User: What surface does this minibinder cover on its target, a type VI secretion protein from Pseudomonadota?

Target: MPIVDLVQRNEARRPPEDQRFLLSSFPAPDNDQPPRLVISAPALGALPPRPYLAISCESKISRLQLVLDEPAKPNKIRIQLFKDERPVSAAYQWQVLDDAGLVVDAGRGLQAISLLRNMGGGQRLRLESDYPRLHGLVFDAEGLGELIEQERQACRW

Starting binder: MSEEKKKLTEELRKKVKKLRKNFPDDDNYDEAIIEIIKEFFAIFSEEELGDLTEEELMNMNPAELLDALEDFLEKQ

Co-folded model of the target and the binder:
């Protein structure tokens, strides 16, 4: 099941007026695999359809991705993520995945983990980007560190 | 392969096996993985590595990365 669908399912259970990151667990396709975890939150100040920031664990692979409300035009988008106005990492080009252009991928495995380990313990995440639709997006990161710890243990990193 | 390169390769092989045994319980496994990657690329040339690039390794889950490194080192 694509990440876009999992984020939609995760967001369908969102409590009213709570825009913080929300964790859901989905059954794995294989009975030998742990559940797939999805942590997502919408961009603040937007009504659906809106972008989401998503963290996932699937088949022992961690990923950090944006799920867009409209297809992106470029294949690569330069993004820098900030936690409480401090950089989480240097800016770099995130890849636009899938034929529909709705997923902007920060990376998987070690690349994703390098951002995830620094994303908790703050109140806000903010993007800077060369793509105007993504520049300045903000996410409510209160409590995100505890959710990332659950993803860390499930994805064993 | 030079005697120095053989020594460095065997030392790296041991580090990979040790990290695999302690994974994920090692408090500093992230730093150890990054250090192993740096040592790996200091020892082997781009021609020797072929398709095994830094970008490919950084996109792996830790378990996949250790498998790939161990497999490559066993062939040396």
């Amino acid at each position: 099941m694509p990440i876009v669908d999992l984020v939609q399912r995760n967001e369908a259970r969102r409590p009213p007026e709570d825009q913080r990151f929300l964790l859901s667990s989905f059954p794995a396709p294989d009975n030998d695999q742990p559940p797939r975890l999805v942590i997502s939150a919408p961009a603040l100040g937007a009504l659906p359809p809106r972008p989401y920031l998503a963290i996932s664990c699937e088949s022992k692979i961690s990923r950090l991705q944006l799920v867009l409300d409209e297809p992106a035009k470029p294949n690569k988008i330069r993004i820098q993520l900030f936690k409480d106005e401090r950089p989480v990492s240097a800016a770099y080009q995130w890849q636009v995945l899938d034929d529909a252009g709705l997923v902007v991928d920060a990376g998987r495995g070690l690349q994703a983990i390098s951002l995830l380990r620094n994303m908790g313990g703050g109140q806000r995440l903010r993007l800077e980007s060369d793509y105007p639709r993504l520049h300045g997006l903000v996410f409510d990161a209160e409590g995100l560190g505890e959710l990332i710890e659950q993803e860390r243990q499930a994805c064993r990193w | 392969m030079s005697e120095e390169k053989k020594k460095l390769t065997e030392e790296l092989r041991k580090k990979v096996k040790k990290l695999r045994k302690n994974f994920p319980d090692d408090d500093n496994y992230d730093e150890a993985i990054i250090e192993i990657i740096k040592e790996f690329f200091a020892i082997f040339s781009e021609e020797e590595l072929g398709d095994l690039t830094e970008e490919e390794l950084m996109n792996m889950n830790p378990a996949e990365l250790l498998d790939a490194l161990e497999d490559f080192l066993e062939k040396q």

Expert: It covers a helical stretch of the target carrying Leu110, Gln111, Ile113 and Arg117, along with nearby Arg108, Lys60 and Ile61 and the terminal Arg156 and Trp157. The patch mixes hydrophobic side chains with positive charges. All structures and outcomes here are computed predictions, with no measurement behind them.

User: With the starting binder as the template, what does methionine in place of Leu65, in its fourth helix, do?

Expert: The variant underperforms badly in silico. Leu65 only grazes the target's Leu110, yet with methionine the binder has no reliable placement. So light a contact hardly explains this, though leucine's shape may help support the binder's own fold.

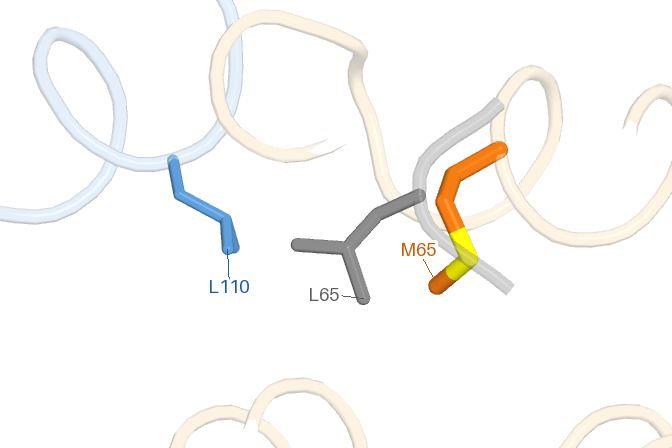
Methionine in place of Leu65 near the target's Leu110, with the old side chain gray, the new one orange and target residues blue. The close-ups each come from a single predicted structure, whose polar contacts are dashed; a bond that most other predictions lack is treated as absent in the text.

User: And glutamate in place of Ile33, in the second helix?

Expert: The modelled interface deteriorates sharply. Ile33 rests against the target's Leu110, whereas the glutamate variant finds no convincing binding position. Burying a charge against a hydrophobic side chain is probably too costly.

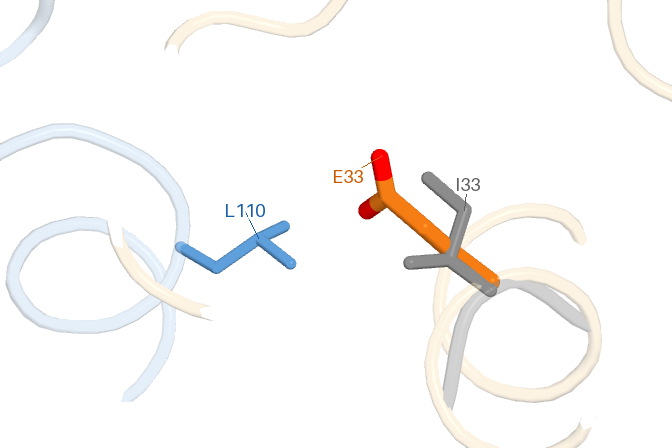
Glutamate in place of Ile33 beside the target's Leu110, with the variant laid onto the template's pose.

User: What about alanine in place of Met60, in the loop before the fourth helix?

Expert: It is predicted to bind worse. Met60 makes a backbone-to-backbone hydrogen bond with the target's Leu110, and with alanine the docking becomes uncertain. Alanine has the same backbone atoms, so the larger side chain may help hold the loop in position.

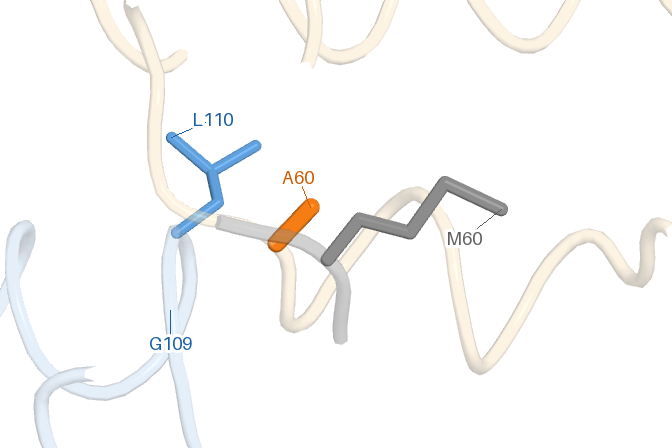
Alanine in place of Met60, with the target's Gly109 and Leu110.

User: How does methionine in place of Ile34, in the second helix, fare?

Expert: This mutation is computed to be favorable, and the variant becomes the template. Neither side chain keeps a steady contact with the target, but the binder's Tyr29 gains a hydrogen bond to the target's Arg117. The benefit may be indirect, through a shift in how the helix sits.

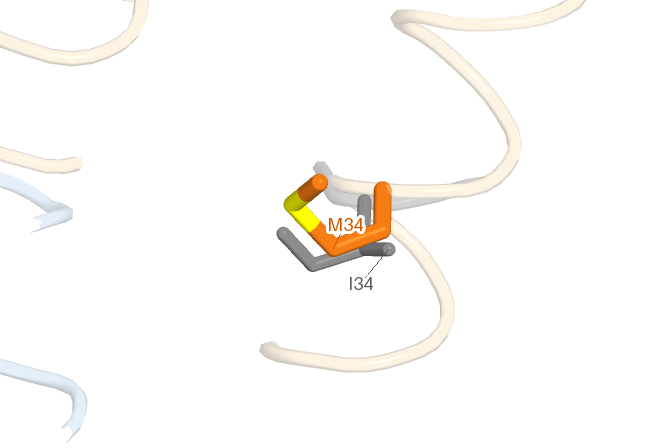
Methionine in place of Ile34, with no target residue close enough to draw.

User: What happens with aspartate in place of Asn59, in the third helix?

Expert: It is predicted to destabilize the complex severely. Asn59 lies against the target's Arg108, but the aspartate variant has no dependable pose. An acid beside arginine looks attractive, yet it also removes the amide's hydrogen-bond donor and costs more to strip of water. Either could matter here.

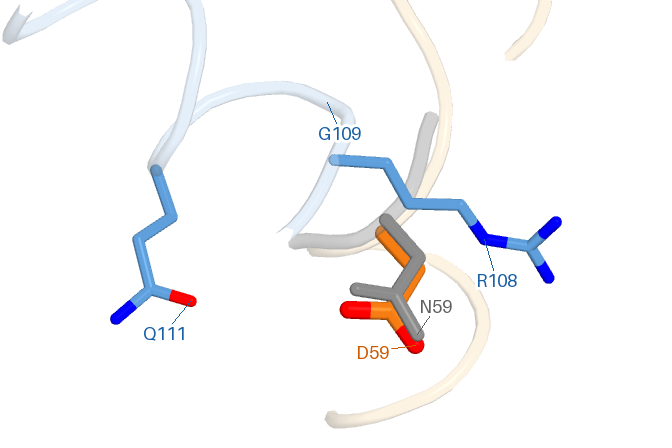
Aspartate in place of Asn59, with the target's Arg108, Gly109 and Gln111.

User: And phenylalanine in place of Asp30, in the second helix?

Expert: The modelled interface improves, so this mutation joins the template. Asp30 forms a salt bridge with the target's Arg117, whereas the ring lies across Leu110, Ile113, Ser114 and Arg117. The binder's Ile33 regains its packing against the target's Leu110, while Tyr29 loses its bond to Arg117. Covering this partly hydrophobic helix face seems to be worth more than the charge pair.

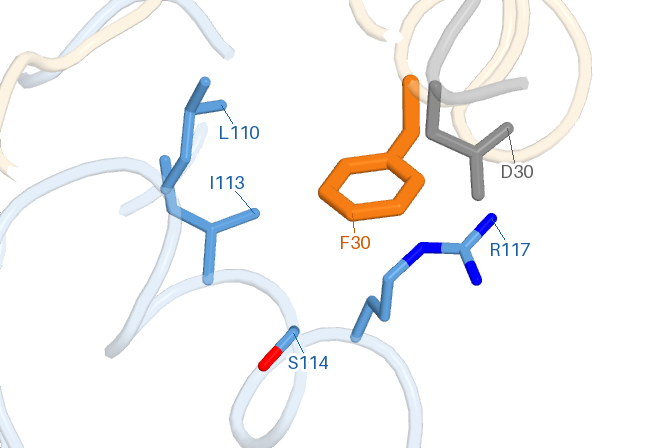
Phenylalanine in place of Asp30, with the target's Leu110, Ile113, Ser114 and Arg117.

User: What does phenylalanine in place of Met60 do?

Expert: Predicted binding is essentially unchanged, and the template keeps methionine. The backbone bond to the target's Leu110 persists, and the binder's Tyr29 picks up a hydrogen bond to the backbone of the target's Trp157. The loop apparently accommodates another large hydrophobic residue.

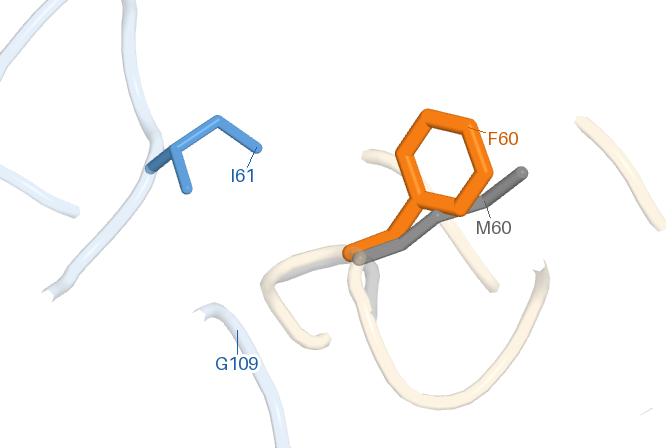
Phenylalanine in place of Met60, with the target's Ile61 and Gly109.

User: How about histidine in place of Leu65?

Expert: That is computed to be strongly unfavorable. Histidine packs against the target's Leu110, which leucine only brushes, so closer contact alone is no advantage. A flat, polar ring may be a poor substitute in this hydrophobic spot.

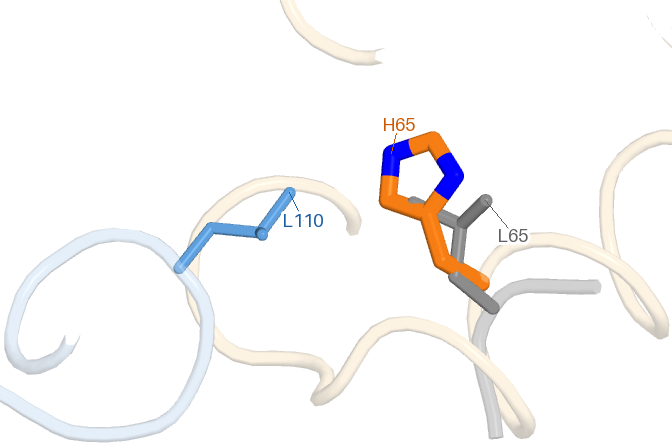
Histidine in place of Leu65, beside the target's Leu110.

User: What comes of serine in place of the binder's loop residue Asn61?

Expert: The variant outperforms the template in silico and takes over that role. Asparagine hydrogen-bonds to the backbone of the target's Lys60, Ser62 and Cys155 and to the Ser62 side chain, and leans on Lys60 and Ile61. Serine only skims the target's Lys60, Ile61, Arg108 and Gly109, and the binder's Pro62 loses contact with the target's Trp157. These losses don't explain the gain. Serine often caps the start of a helix well, and may do so here.

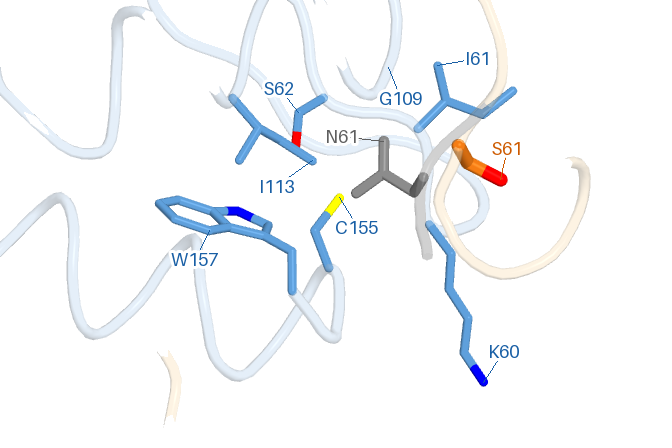
Serine in place of the binder's Asn61, with target residues including Lys60, Ile61, Ser62 and Cys155.

User: And glutamate in place of Pro62, at the start of the fourth helix?

Expert: It is predicted to bind much worse. Proline nestles against the target's Leu110 and Ile113, while glutamate gives up both and makes only a glancing contact with Arg156. The likely cost is the lost hydrophobic fit, perhaps along with proline's rigidity.

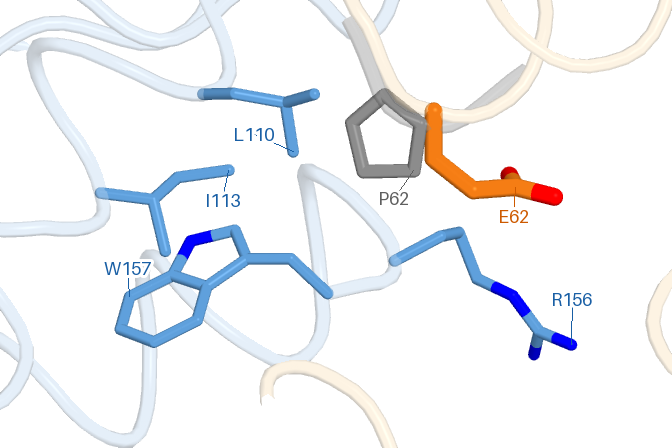
Glutamate in place of Pro62, with the target's Leu110, Ile113, Arg156 and Trp157.

User: What about arginine in place of Lys6, in the first helix?

Expert: The variant performs about like the template in silico and is not carried forward. Neither residue has a lasting contact with the target, and the mutation preserves the positive charge.

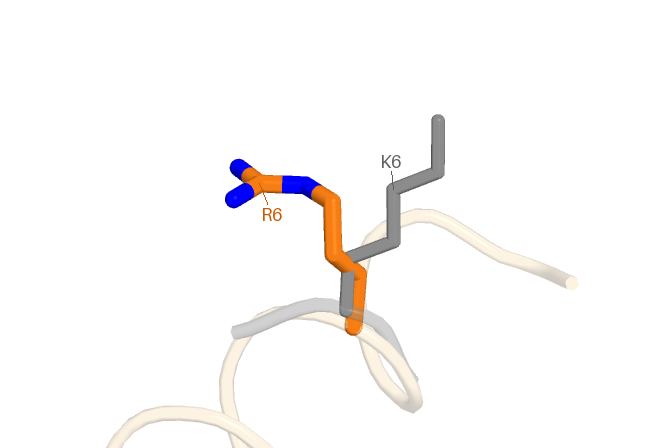
Arginine in place of Lys6, with no target residue near enough to show.

User: How does isoleucine in place of Leu65 compare?

Expert: The modelled interface deteriorates. In this template leucine packs against the target's Leu110, and so does isoleucine, leaving the contacts uninformative. Since methionine and histidine also lose ground, the site seems to depend on leucine's particular shape.

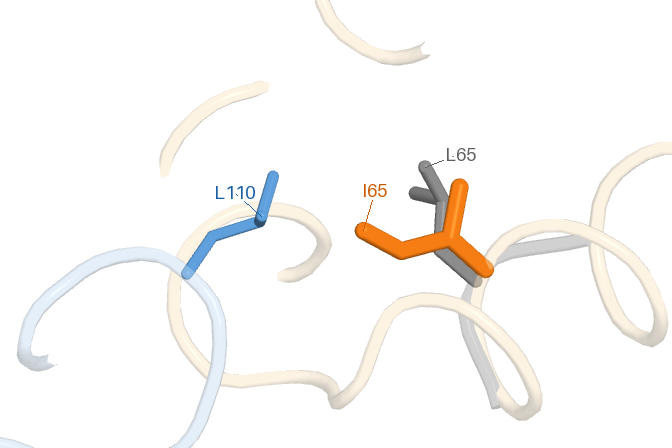
Isoleucine in place of Leu65, next to the target's Leu110.

User: What does valine in place of Met60 do?

Expert: It underperforms by a wide margin in silico. The backbone bond to the target's Leu110 survives and the binder's Tyr29 gains one to the backbone of Trp157, but the binder's Glu64 loses its salt bridge with the target's Arg108. Taken with alanine and phenylalanine, this suggests the loop needs a large side chain, and valine's branching near the backbone may add strain.

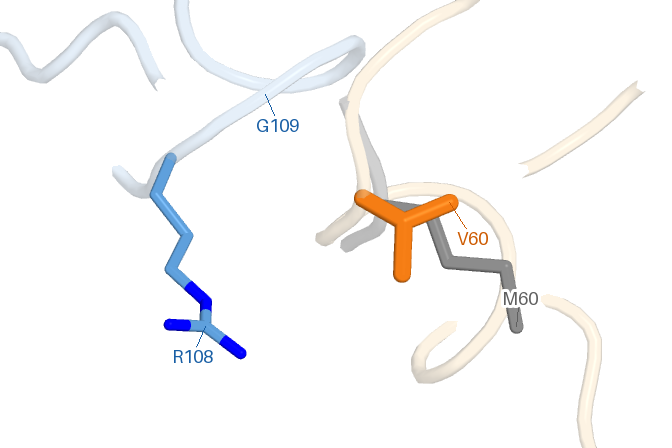
Valine in place of Met60, with the target's Arg108 and Gly109.

User: And aspartate in place of Tyr29, in the second helix?

Expert: The computed outcome is about neutral, so tyrosine stays. Its ring lies against the target's Trp157, whereas aspartate has no steady partner on the target. That aromatic contact appears to be dispensable.

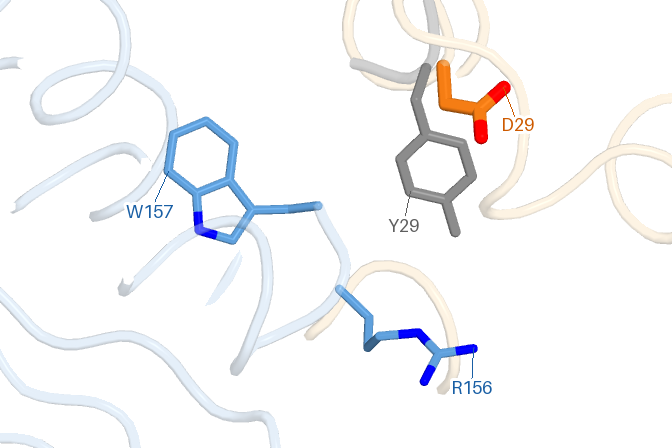
Aspartate in place of Tyr29, with the target's Arg156 and Trp157.

User: What happens with lysine in place of Pro62?

Expert: This mutation is predicted to destabilize the complex greatly. Lysine abandons the target's Leu110 and Ile113, instead hydrogen-bonding to the backbone of Cys155 and Arg156 and lying against Trp157. The binder's Ser61 also settles against the target's Ile61. The new contacts apparently cannot replace proline's fit, and either charge does poorly here.

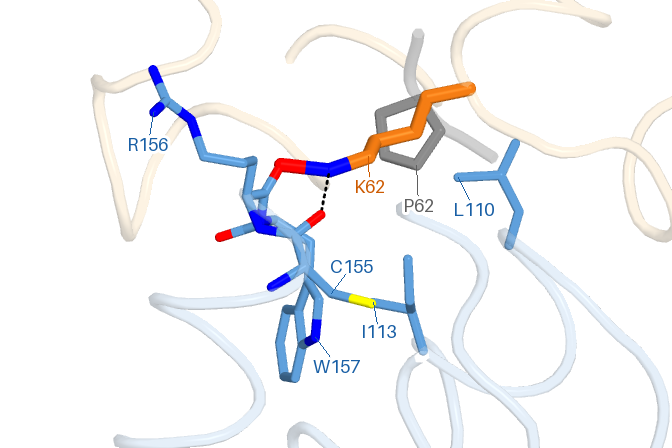
Lysine in place of Pro62, with the target's Leu110, Ile113, Cys155, Arg156 and Trp157.

User: How about arginine in place of Phe30?

Expert: Predicted binding is far worse. Phenylalanine covers the target's Leu110, Ile113, Ser114 and Arg117, while the arginine variant cannot be placed with confidence. It removes the ring and probably brings a positive charge up against Arg117, where the original aspartate pairs comfortably.

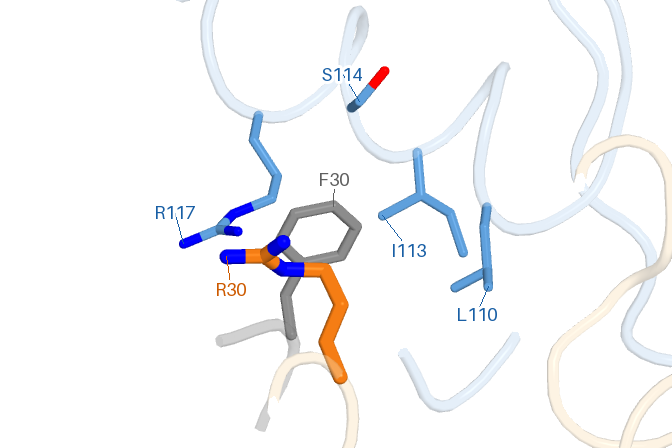
Arginine in place of Phe30, with the target's Leu110, Ile113, Ser114 and Arg117.

User: And tryptophan in place of Phe23, in the loop after the first helix?

Expert: The modelled interface holds about level, and the template retains phenylalanine. Both rings rest against the target's Arg156, so the larger one seems to add nothing useful.

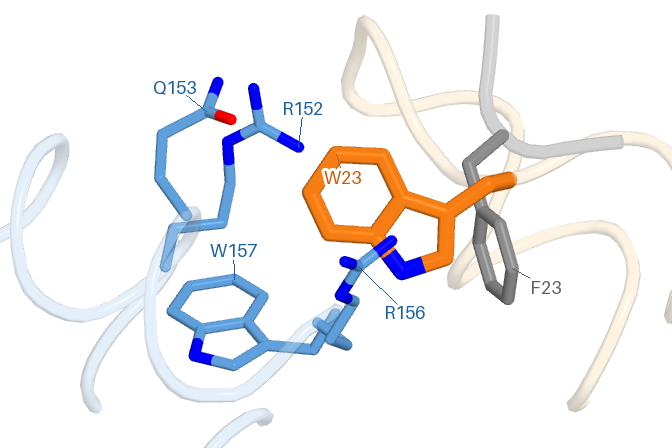
Tryptophan in place of Phe23, with the target's Arg152, Gln153, Arg156 and Trp157.

User: What does methionine in place of Pro62 do?

Expert: It is computed to be unfavorable. Methionine keeps the packing against the target's Leu110 and Ile113 and also reaches Trp157, which the binder's Tyr29 stops touching. Its setback is smaller than those of glutamate and lysine, suggesting that hydrophobic contact supplies part of proline's value and a compact, rigid ring the rest.

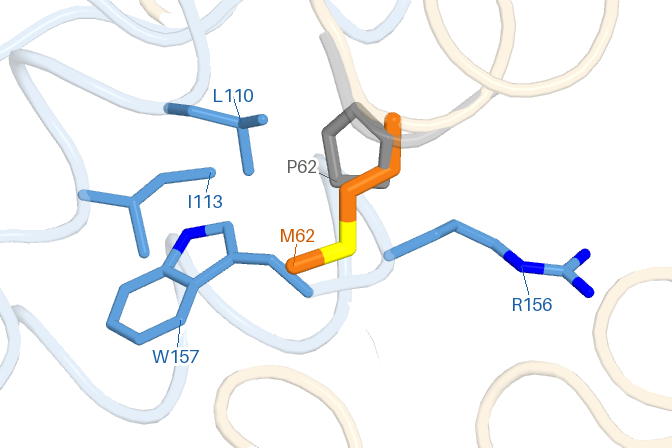
Methionine in place of Pro62, with the target's Leu110, Ile113, Arg156 and Trp157.

User: Which design comes out best overall?

Expert: The one with methionine in place of Ile34, phenylalanine in place of Asp30 and serine in place of Asn61. It is predicted to bind far better than the starting binder, and its interface is modelled with confidence.

Final binder: MSEEKKKLTEELRKKVKKLRKNFPDDDNYFEAIMEIIKEFFAIFSEEELGDLTEEELMNMSPAELLDALEDFLEKQ

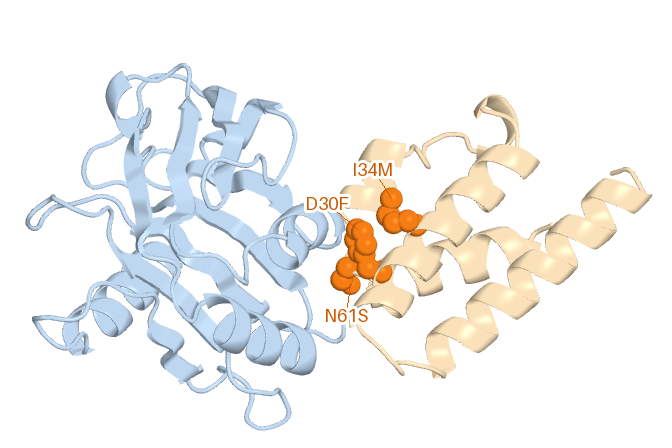
The whole final complex, with the target pale blue, the binder pale orange and the side chains that differ from the start as orange spheres.

User: What does this target want from a binder?

Expert: The predictions favor a hydrophobic cluster around the target's Leu110 and Ile113. On the binder, that means an aromatic ring at position 30, isoleucine at 33, proline at 62 and leucine at 65. The backbones of the binder's Met58 and Met60 hydrogen-bond to the start of that target helix, and position 60 does best with a large hydrophobic residue such as methionine or phenylalanine.

Around this core, the models favor neutral asparagine at binder position 59, serine at 61 and methionine at 34, the latter two probably acting indirectly. The binder's Glu31 and Glu64 pair with the target's Arg117 and Arg108 respectively, although no variant changes either glutamate. Binder positions 6, 23 and 29 tolerate the substitutions tried.

The predictions argue against a positive charge at binder position 30, an acid at 33 or 59, either charge at 62 and a small side chain at 60. They also disfavor replacing Pro62 or Leu65, even with the hydrophobic alternatives tried.